Target, a bacterial DUF1330 domain-containing protein: MALNPTQEQIQKLLQSGHEGPVAMVNLLTFKDKNSYLRYAAGVEKIGGEFGLKLLFWGDVVTTVIGEDVEFQTIAIMEYPSLQAFIEFASSKKYDAIKKHRIEGLESQFLVATKQLKPED

Starting design, a 64-residue minibinder: MANTEKGRRLFRLLKVLFEKYPKMKEKDLDETLEKFREETKGKIDLTDDDLEELKGEVKRMFFN

Predicted complex (target, then binder):
């Protein structure tokens, strides 16, 4: 399972027409959770300058409907814009901690979403 | 990494770059970026600094 986006995936994201905040939904499976936690600590230290906001972080307890999921953790990070996401993902600061993500993950799905809000 | 005029410029350039070159290879990256500069000349006058920044961004996202 690839742990980096493809150029086609980035092109599709950039051509989506999405504006405003983007909630990046991570579905994670670990091969070394401690390495991933080191990466997460790094993101916490540097993410503020890119406007990152952690919306949710939880471990799967069990599958309640459907076939058992293979991912172990859901983490949702809000970026203020697609530009902010690209700036973070292509930054030298991210690059310096990226190895801990690669070492920690067995697999990842990363899905860009627009968070929906209830009406007033 | 300020969300500055430079940051907005690089983001716009990256969008146009992927529109023109959706399957860049690392071994061809310098040549591709020079072609990008030539094809956009007169519309977008890319500097050497622009190309170096774009190169770094592409390498860090896809080839690191």
């Amino acid at each position: 399972m690839a742990l980096n986006p493809t150029q086609e995936q980035i092109q599709k994201l950039l051509q989506s027409g999405h504006e405003g905040p983007v909630a990046m939904v991570n579905l994670l499976t670990f091969k070394d959770k401690n390495s991933y936690l080191r990466y997460a600590a790094g993101v916490e230290k540097i993410g503020g300058e890119f406007g990152l906001k952690l919306l949710f972080w939880g471990d799967v307890v069990t599958t309640v409907i459907g076939e058992d999921v293979e991912f172990q953790t859901i983490a949702i990070m809000e970026y203020p814009s697609l530009q902010a996401f690209i700036e973070f993902a292509s930054s030298k600061k991210y690059d310096a901690i990226k190895k801990h993500r690669i070492e920690g993950l067995e697999s990842q799905f990363l899905v860009a979403t627009k968070q929906l809000k209830p009406e007033d | 990494m300020a969300n500055t005029e430079k940051g907005r410029r690089l983001f716009r350039l990256l969008k146009v770059l992927f529109e023109k070159y959706p399957k860049m290879k690392e071994k061809d990256l310098d040549e591709t970026l020079e072609k990008f500069r030539e094809e956009t000349k007169g519309k977008i006058d890319l500097t050497d600094d622009d190309l170096e920044e774009l190169k770094g961004e592409v390498k860090r996202m896809f080839f690191n």

The site had two neighbouring parts: the target's N-terminal loop and helix, from Asn4 to Gln15, and a mostly helical stretch from Leu82 to Lys98. Target Ile10, Leu14, Leu82 and Ile86 provided hydrophobic surface among largely polar neighbours. The starting binder met the site mainly through helix 1 (Phe11, Lys15, Phe18, Glu19) and helix 3 (Glu57, Arg60, Met61, Phe62). All the structures here were computer models, and the effects on binding were predicted from them, not measured.

The first mutant combined Gly7His and Phe62Asn, and was predicted to bind far less avidly than the starting design. Binder Phe62 had rested against target Pro5, Thr6, Gln7 and Ile10, whereas binder Gly7 had only grazed target Gln83 and Glu87. The mutant could not be placed reliably on the target. Trading a well-packed ring for a small amide seemed the likelier cause, though the two substitutions were not separated.

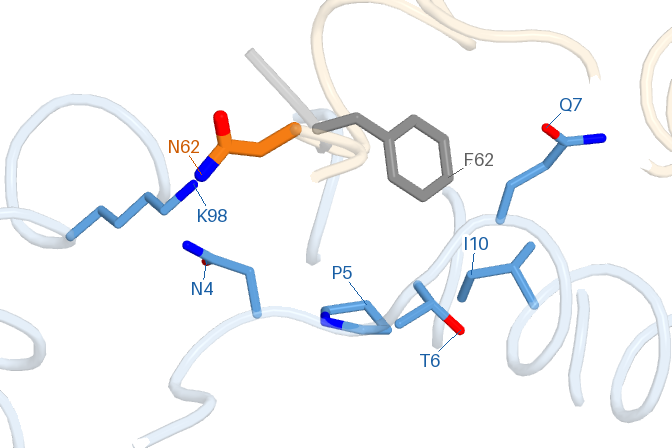
Phe62Asn near target Pro5, Thr6, Gln7 and Ile10, with the old side chain in gray, the new one in orange and target residues in blue. Only one of the repeated predictions is pictured each time, with dashes for its possible hydrogen bonds; the description keeps to bonds found in a majority of the models.

The Phe18His and Pro22Val variant bound far less tightly than the starting design in the prediction. Binder Phe18 had packed against target Gln7 and made a backbone hydrogen bond with target Gln11, while Pro22, in the following loop, had made little contact. No dependable pose emerged. A more polar ring at the interface or the loss of proline's rigidity could have been responsible.

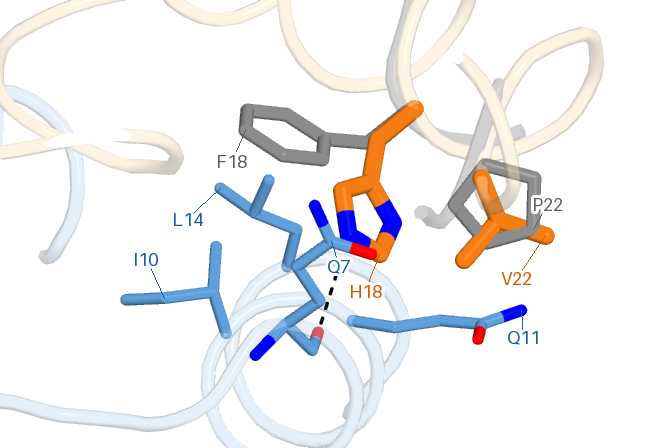
Phe18His and Pro22Val, with target Gln7, Ile10, Gln11 and Leu14.

With Phe18Leu alone, the modelled complex was far tighter than with the starting design. The leucine nestled against target Gln7, Ile10 and Gln11. Binder Lys23 gained a backbone hydrogen bond to target Gln7, binder Met24 packed against that same glutamine, and binder Met61 reached target Ile10, although binder Met1 lost its packing on target Phe50. The smaller hydrophobic side chain probably let its neighbours settle closer to the target. This mutant became the current lead.

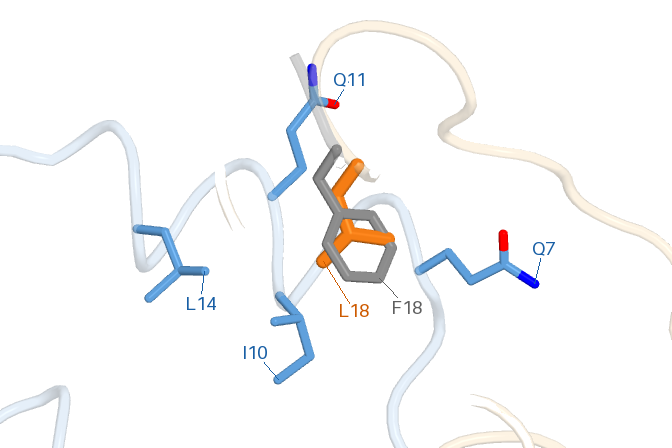
Phe18Leu beside target Gln7, Ile10, Gln11 and Leu14.

The binder with Arg8Pro and Leu18Phe was expected to bind far less avidly than the current lead. The restored phenylalanine still touched target Gln7, Ile10 and Gln11, but the contacts just gained by binder Lys23, Met24 and Met61 all disappeared, which fitted the idea that the ring held its neighbours away. Binder Pro8 packed against target Gln83, yet a proline inside helix 1 could have carried its own cost by interrupting the helical hydrogen bonds.

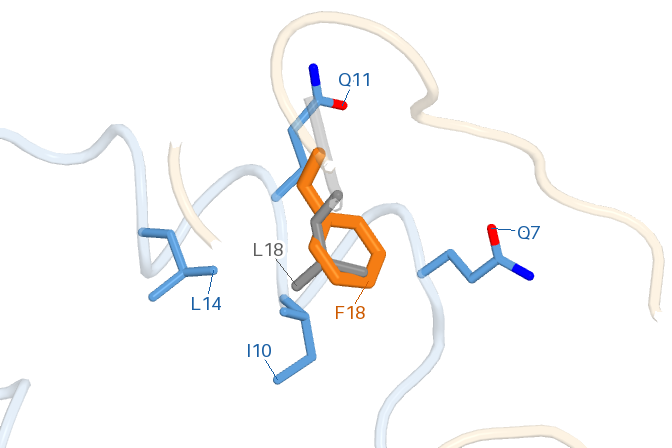
Leu18Phe beside target Gln7, Ile10, Gln11 and Leu14.

Next came Arg60His, for which computed binding was far weaker than the current lead's. From helix 3, the arginine had hydrogen-bonded to the backbone of target Ser90, lain along target Ser90, Lys92 and Asp95, and made a backbone hydrogen bond with target Lys98. Histidine kept only the packing on Ser90 and Asp95, and binder Met61 lost its own contact with Ser90. The short, mostly neutral ring apparently could not replace arginine's reach and hydrogen-bond donors.

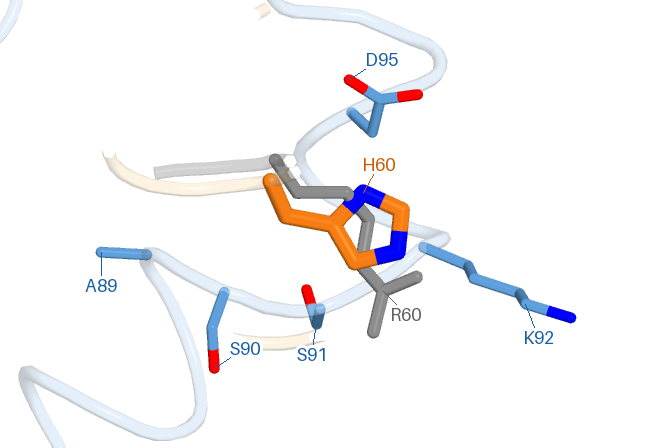
Arg60His with target Ser90, Ser91, Lys92 and Asp95.

The complex bearing Glu19Gly and Met61Arg was predicted to be far looser than that of the current lead. Binder Met61 had sat among target Ile10, Ile86, Ala89 and Ser90, while binder Glu19 had merely brushed target Gln11 and Gln15. With no reliable pose to inspect, the plausible explanation was a charge forced into a largely nonpolar patch, perhaps compounded by glycine destabilising helix 1.

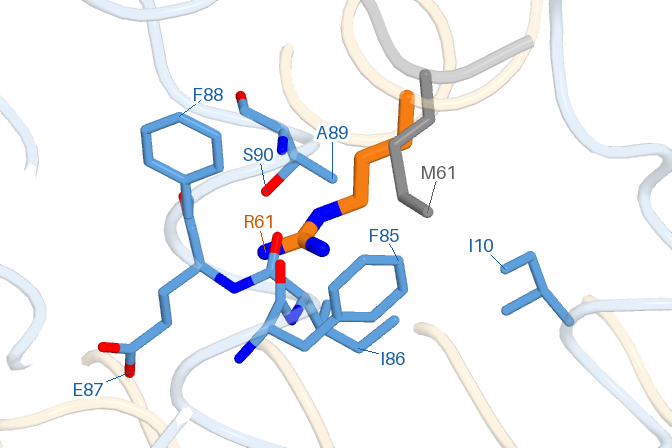
Met61Arg, laid onto the earlier design's pose, with target Ile10, Ile86, Ala89 and Ser90.

The binder with Gly7Asp was expected to bind about as avidly as the current lead. Where glycine had hardly reached the target, the aspartate packed against target Glu87, bringing two negative charges together. The added contact and the repulsion may have cancelled, or both may have been small at this edge of the site. Gly7 stayed.

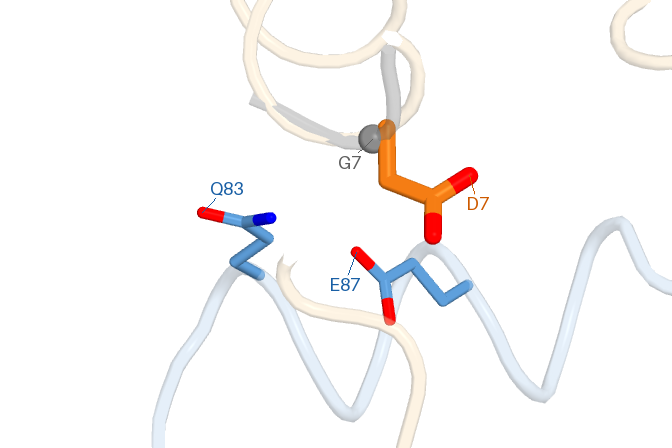
Gly7Asp near target Gln83 and Glu87.

The Leu14Phe and Leu46Met variant was predicted to bind more tightly than the current lead. The binder's Leu14 had only skimmed target Ile86, whereas the phenylalanine packed against both Ile86 and the target's own Leu14. Binder Gly7 gained a backbone hydrogen bond to target Gln83, while binder Arg60 lost its bond to target Lys98 and binder Phe62 its contact with target Pro5. Binder loop position 46 had no consistent contact either way, so fuller hydrophobic packing at 14 was the likelier contributor, though it was not isolated. Both substitutions were carried forward.

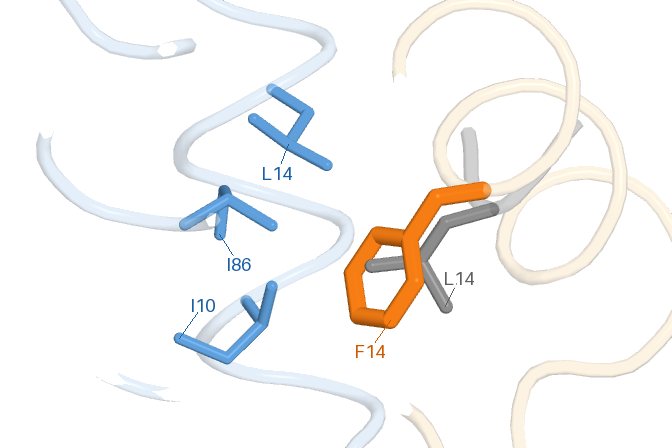
Binder Leu14Phe with target Ile10, Leu14 and Ile86.

With Phe11Ile, the modelled complex was looser than that of this new lead. Binder Phe11 had spanned target Leu14, Leu82, Gln83 and Ile86, but isoleucine met only target Gln83 and Glu87. Binder Phe14 also lost touch with target Leu14. Hydrophobicity alone seemed insufficient here, since the shorter, branched side chain missed the nonpolar residues that the ring had covered.

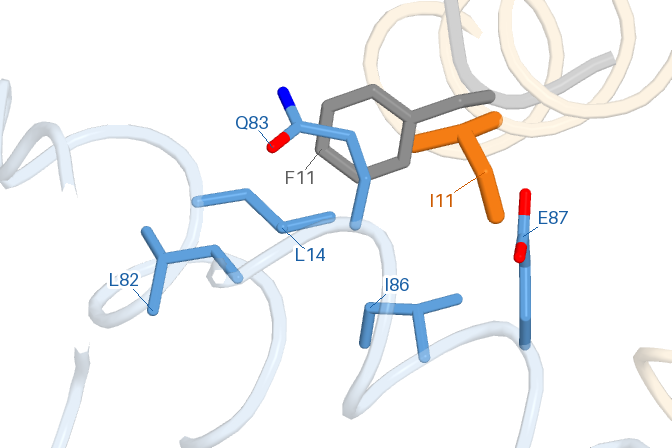
Phe11Ile with target Leu14, Leu82, Gln83, Ile86 and Glu87.

The Ala2Lys binder was predicted to match the current lead in avidity. In the binder's N-terminal loop, Ala2 had formed backbone hydrogen bonds with target Gln83 and Glu87, and lysine kept only the first. Its positive charge found no salt bridge with the nearby glutamate, suggesting that this side chain contributed little. The substitution was not kept.

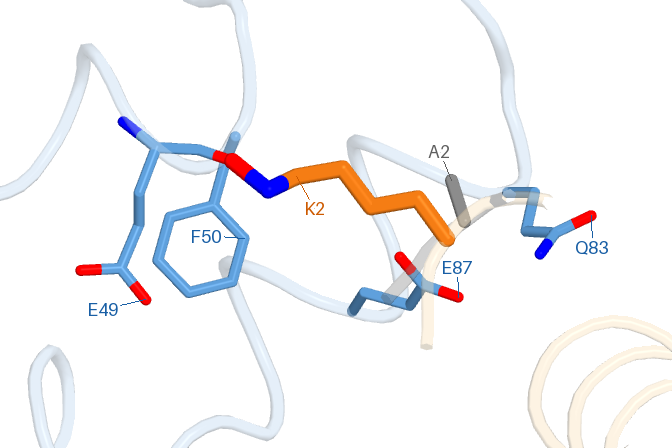
Ala2Lys near target Glu49, Phe50, Gln83 and Glu87.

Pairing Lys23Tyr with Met61Arg gave far weaker computed binding than the current lead. Binder Lys23 had made a salt bridge with target Glu8 and a backbone hydrogen bond with target Gln7, and tyrosine could not supply the charge. The mutant had no trustworthy pose. Both mutants containing Arg61 ended this way, which pointed to a poor match with target Ile10 and Ile86, but left the separate cost of Lys23Tyr unknown.

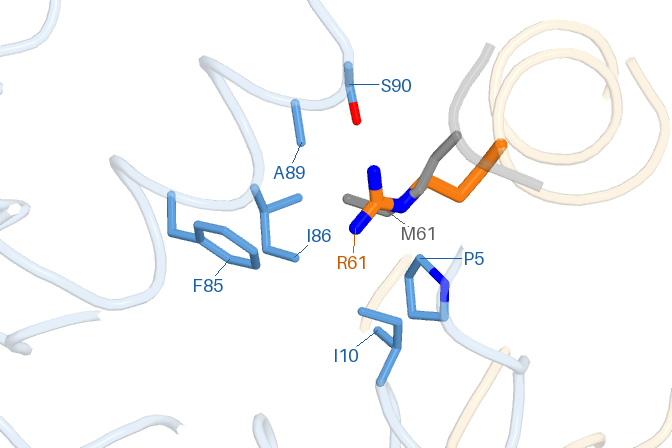
Met61Arg with target Pro5, Ile10, Ile86, Ala89 and Ser90.

The complex bearing Met24Asn and Phe62Ser was expected to be far looser than the current lead's. Binder Met24 had both packed against target Gln7 and made a backbone hydrogen bond to it, but asparagine scarcely reached it. Serine at 62 retained none of the ring's contacts with target Thr6, Gln7 and Ile10. Together, the two smaller, polar side chains appeared to release much of the grip on the target's N-terminal segment.

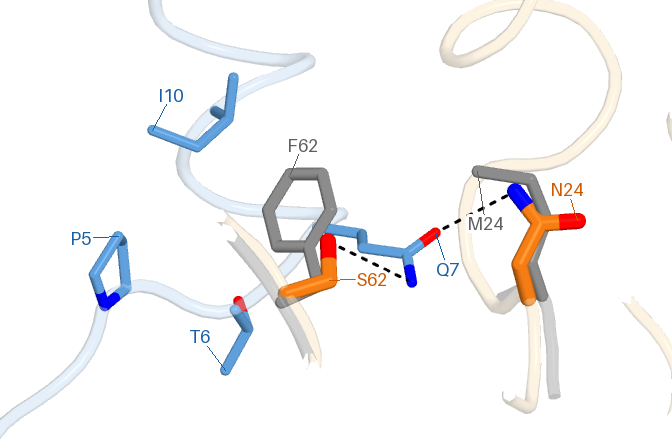
Phe62Ser and Met24Asn with target Pro5, Thr6, Gln7 and Ile10.

The binder with Ala2Lys and Phe11Tyr was predicted to bind about as avidly as the current lead. Tyrosine preserved the packing against target Leu14, Leu82, Gln83 and Ile86, while binder Lys2 made only glancing contact. Set beside the isoleucine result, this suggested that the aromatic ring was what mattered at 11 and that a hydroxyl could be accommodated. The lead was unchanged.

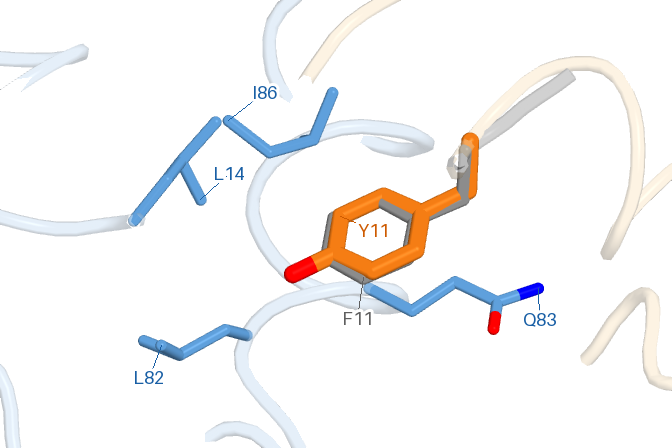
Phe11Tyr with target Leu14, Leu82, Gln83 and Ile86.

The Arg8Asn and Glu19Arg variant bound about as tightly as the current lead in the models. Binder Asn8 formed a hydrogen bond to target Gln83, but binder Gly7 lost its backbone bond to the same residue, possibly an even trade. Binder Arg19 remained on the fringe of target Gln11 and Gln15, where the charge reversal had no evident effect. Neither substitution was retained.

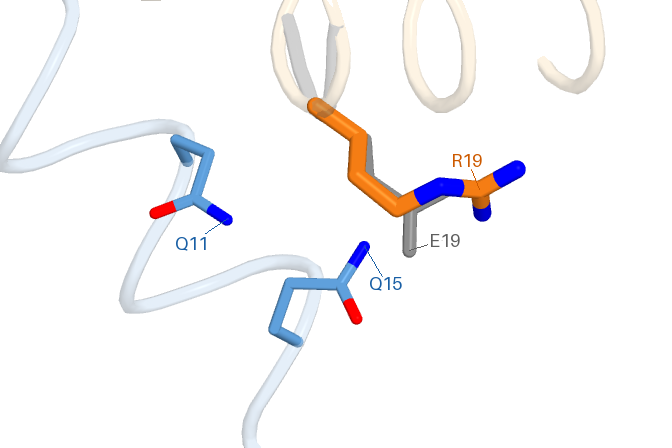
Glu19Arg near target Gln11 and Gln15.

For Phe11Gln, the computed complex was looser than the current lead's. The new glutamine packed against target Gln83 and hydrogen-bonded to its backbone, but gave up target Leu14, Leu82 and Ile86. Isoleucine had lost those same partners, and the added hydrogen bond apparently did not repay the missing hydrophobic packing.

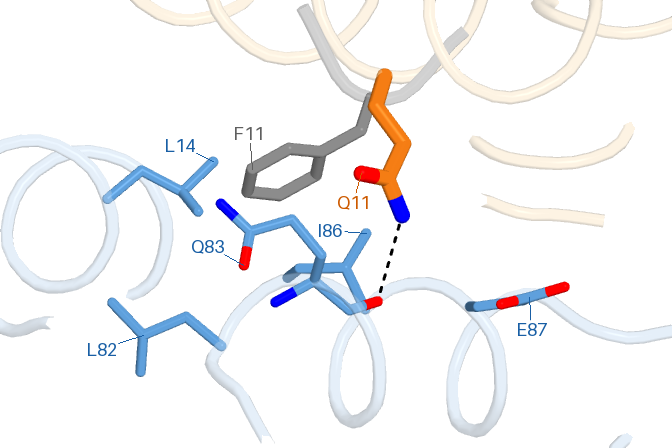
Phe11Gln with target Leu14, Leu82, Gln83, Ile86 and Glu87.

The binder with Arg60His and Phe62Leu was expected to bind far less avidly than the current lead. Histidine found a hydrogen bond to target Asp95 but lacked arginine's bond to the backbone of target Ser90. Leucine held on to target Gln7 and Ile10 while losing Thr6, and binder Asn64 lost its hydrogen bonds to target Asp95 and Lys98. Since Arg60His had already caused a large drop alone, this said little about leucine at 62.

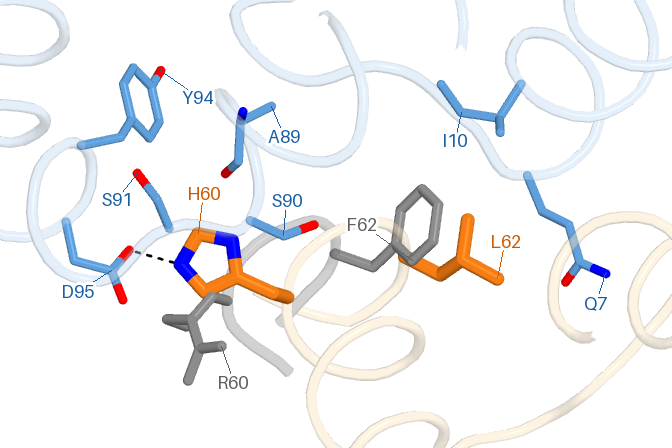
Arg60His and Phe62Leu with target Gln7, Ile10, Ser90 and Asp95.

Combining Arg8Thr with Phe14His left predicted binding about level with the current lead. Binder Thr8, like the arginine, hardly met target Gln83. Binder His14 stayed against target Ile86 but no longer packed on target Leu14. That contact therefore looked dispensable, and a flat ring lying on Ile86 may have been the useful feature at this position. The lead kept Arg8 and Phe14.

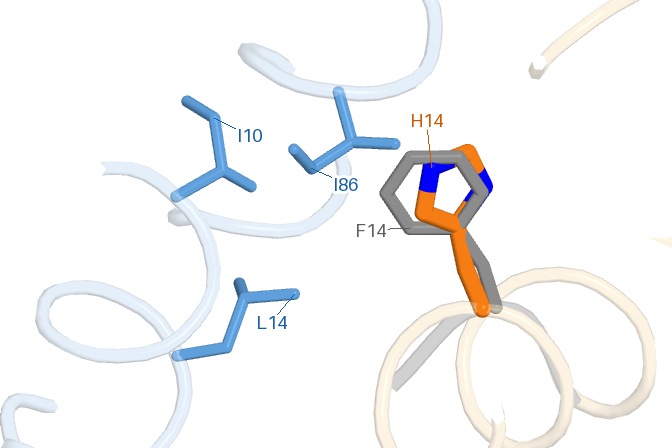
Binder Phe14His with target Ile10, Leu14 and Ile86.

The complex bearing Glu19Lys was predicted to be about as tight as the current lead's. Lysine packed against target Gln15, while binder Leu18 lost a backbone hydrogen bond to target Gln11. Glutamate, arginine and lysine had now fared alike at 19, plausibly because the position faced uncharged glutamines at the rim of the site. Glu19 stayed.

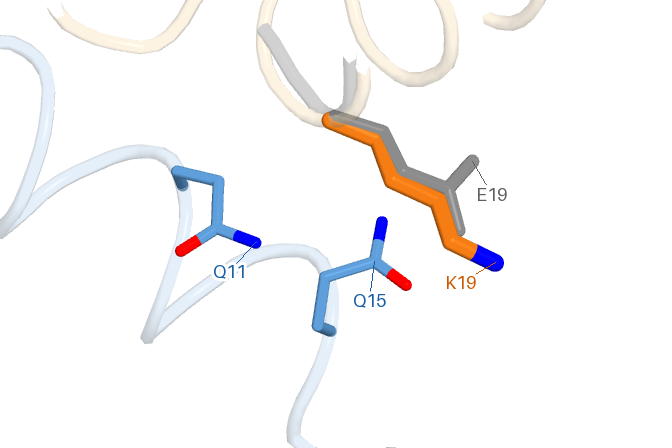
Glu19Lys near target Gln11 and Gln15.

The binder with Met1Ser and Glu57Met was expected to bind more avidly than the current lead. Binder Met1 had made only faint contacts, whereas Ser1 formed a backbone hydrogen bond to target Glu87. On helix 3, Met57 packed against target Ser90 as the glutamate had. Binder Arg60 regained its backbone bond to target Lys98, and binder Leu18 exchanged its backbone bond to target Gln11 for packing. A better-anchored N-terminus could have helped, as could an uncharged side chain that was easier to desolvate at 57, but the pair did not distinguish them.

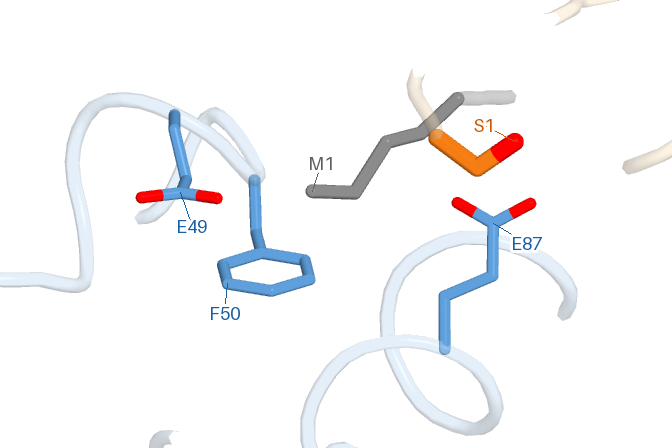
Met1Ser near target Glu49, Phe50 and Glu87.

That mutant was the best design overall, carrying Met1Ser, Leu14Phe, Phe18Leu, Leu46Met and Glu57Met. Its interface was modelled with confidence, and its predicted binding was far better than the starting design's.

Final sequence: SANTEKGRRLFRLFKVLLEKYPKMKEKDLDETLEKFREETKGKIDMTDDDLEELKGMVKRMFFN

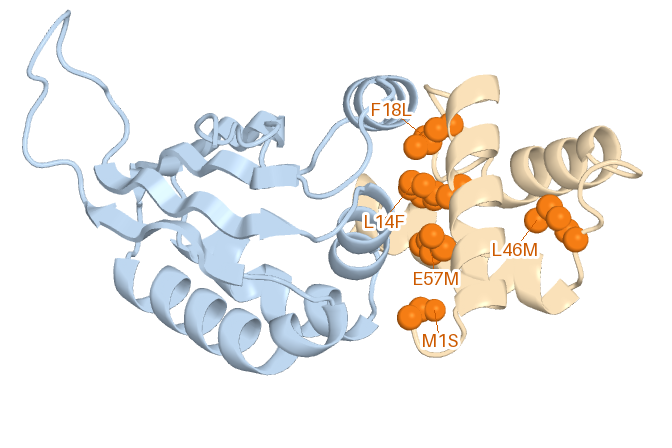
The whole final complex, with the target in pale blue, the binder in pale orange and side chains that differ from the start as orange spheres.

Taken together, the predictions favored well-fitted hydrophobic side chains over target Ile10, Leu14, Leu82 and Ile86. On binder helix 1, that meant phenylalanine or tyrosine at 11, a ring such as phenylalanine or histidine at 14, and leucine in preference to phenylalanine at 18. On helix 3, they favored arginine at 60, reaching the backbone of target Ser90, along with methionine at 61 and phenylalanine at 62, though the evidence for those last two came from paired substitutions. Around this core, the best design had binder Lys23 and Met24 holding target Glu8 and Gln7, binder Asn64 bonded to target Asp95, and Ser1 and Met57 as a beneficial pair. Binder positions 2, 8 and 19 tolerated polar swaps without gain. The changes to avoid were losing the ring at 11 and shortening Arg60 to histidine, and probably also a charge at 61, a small polar residue at 62, or a new proline or glycine within helix 1.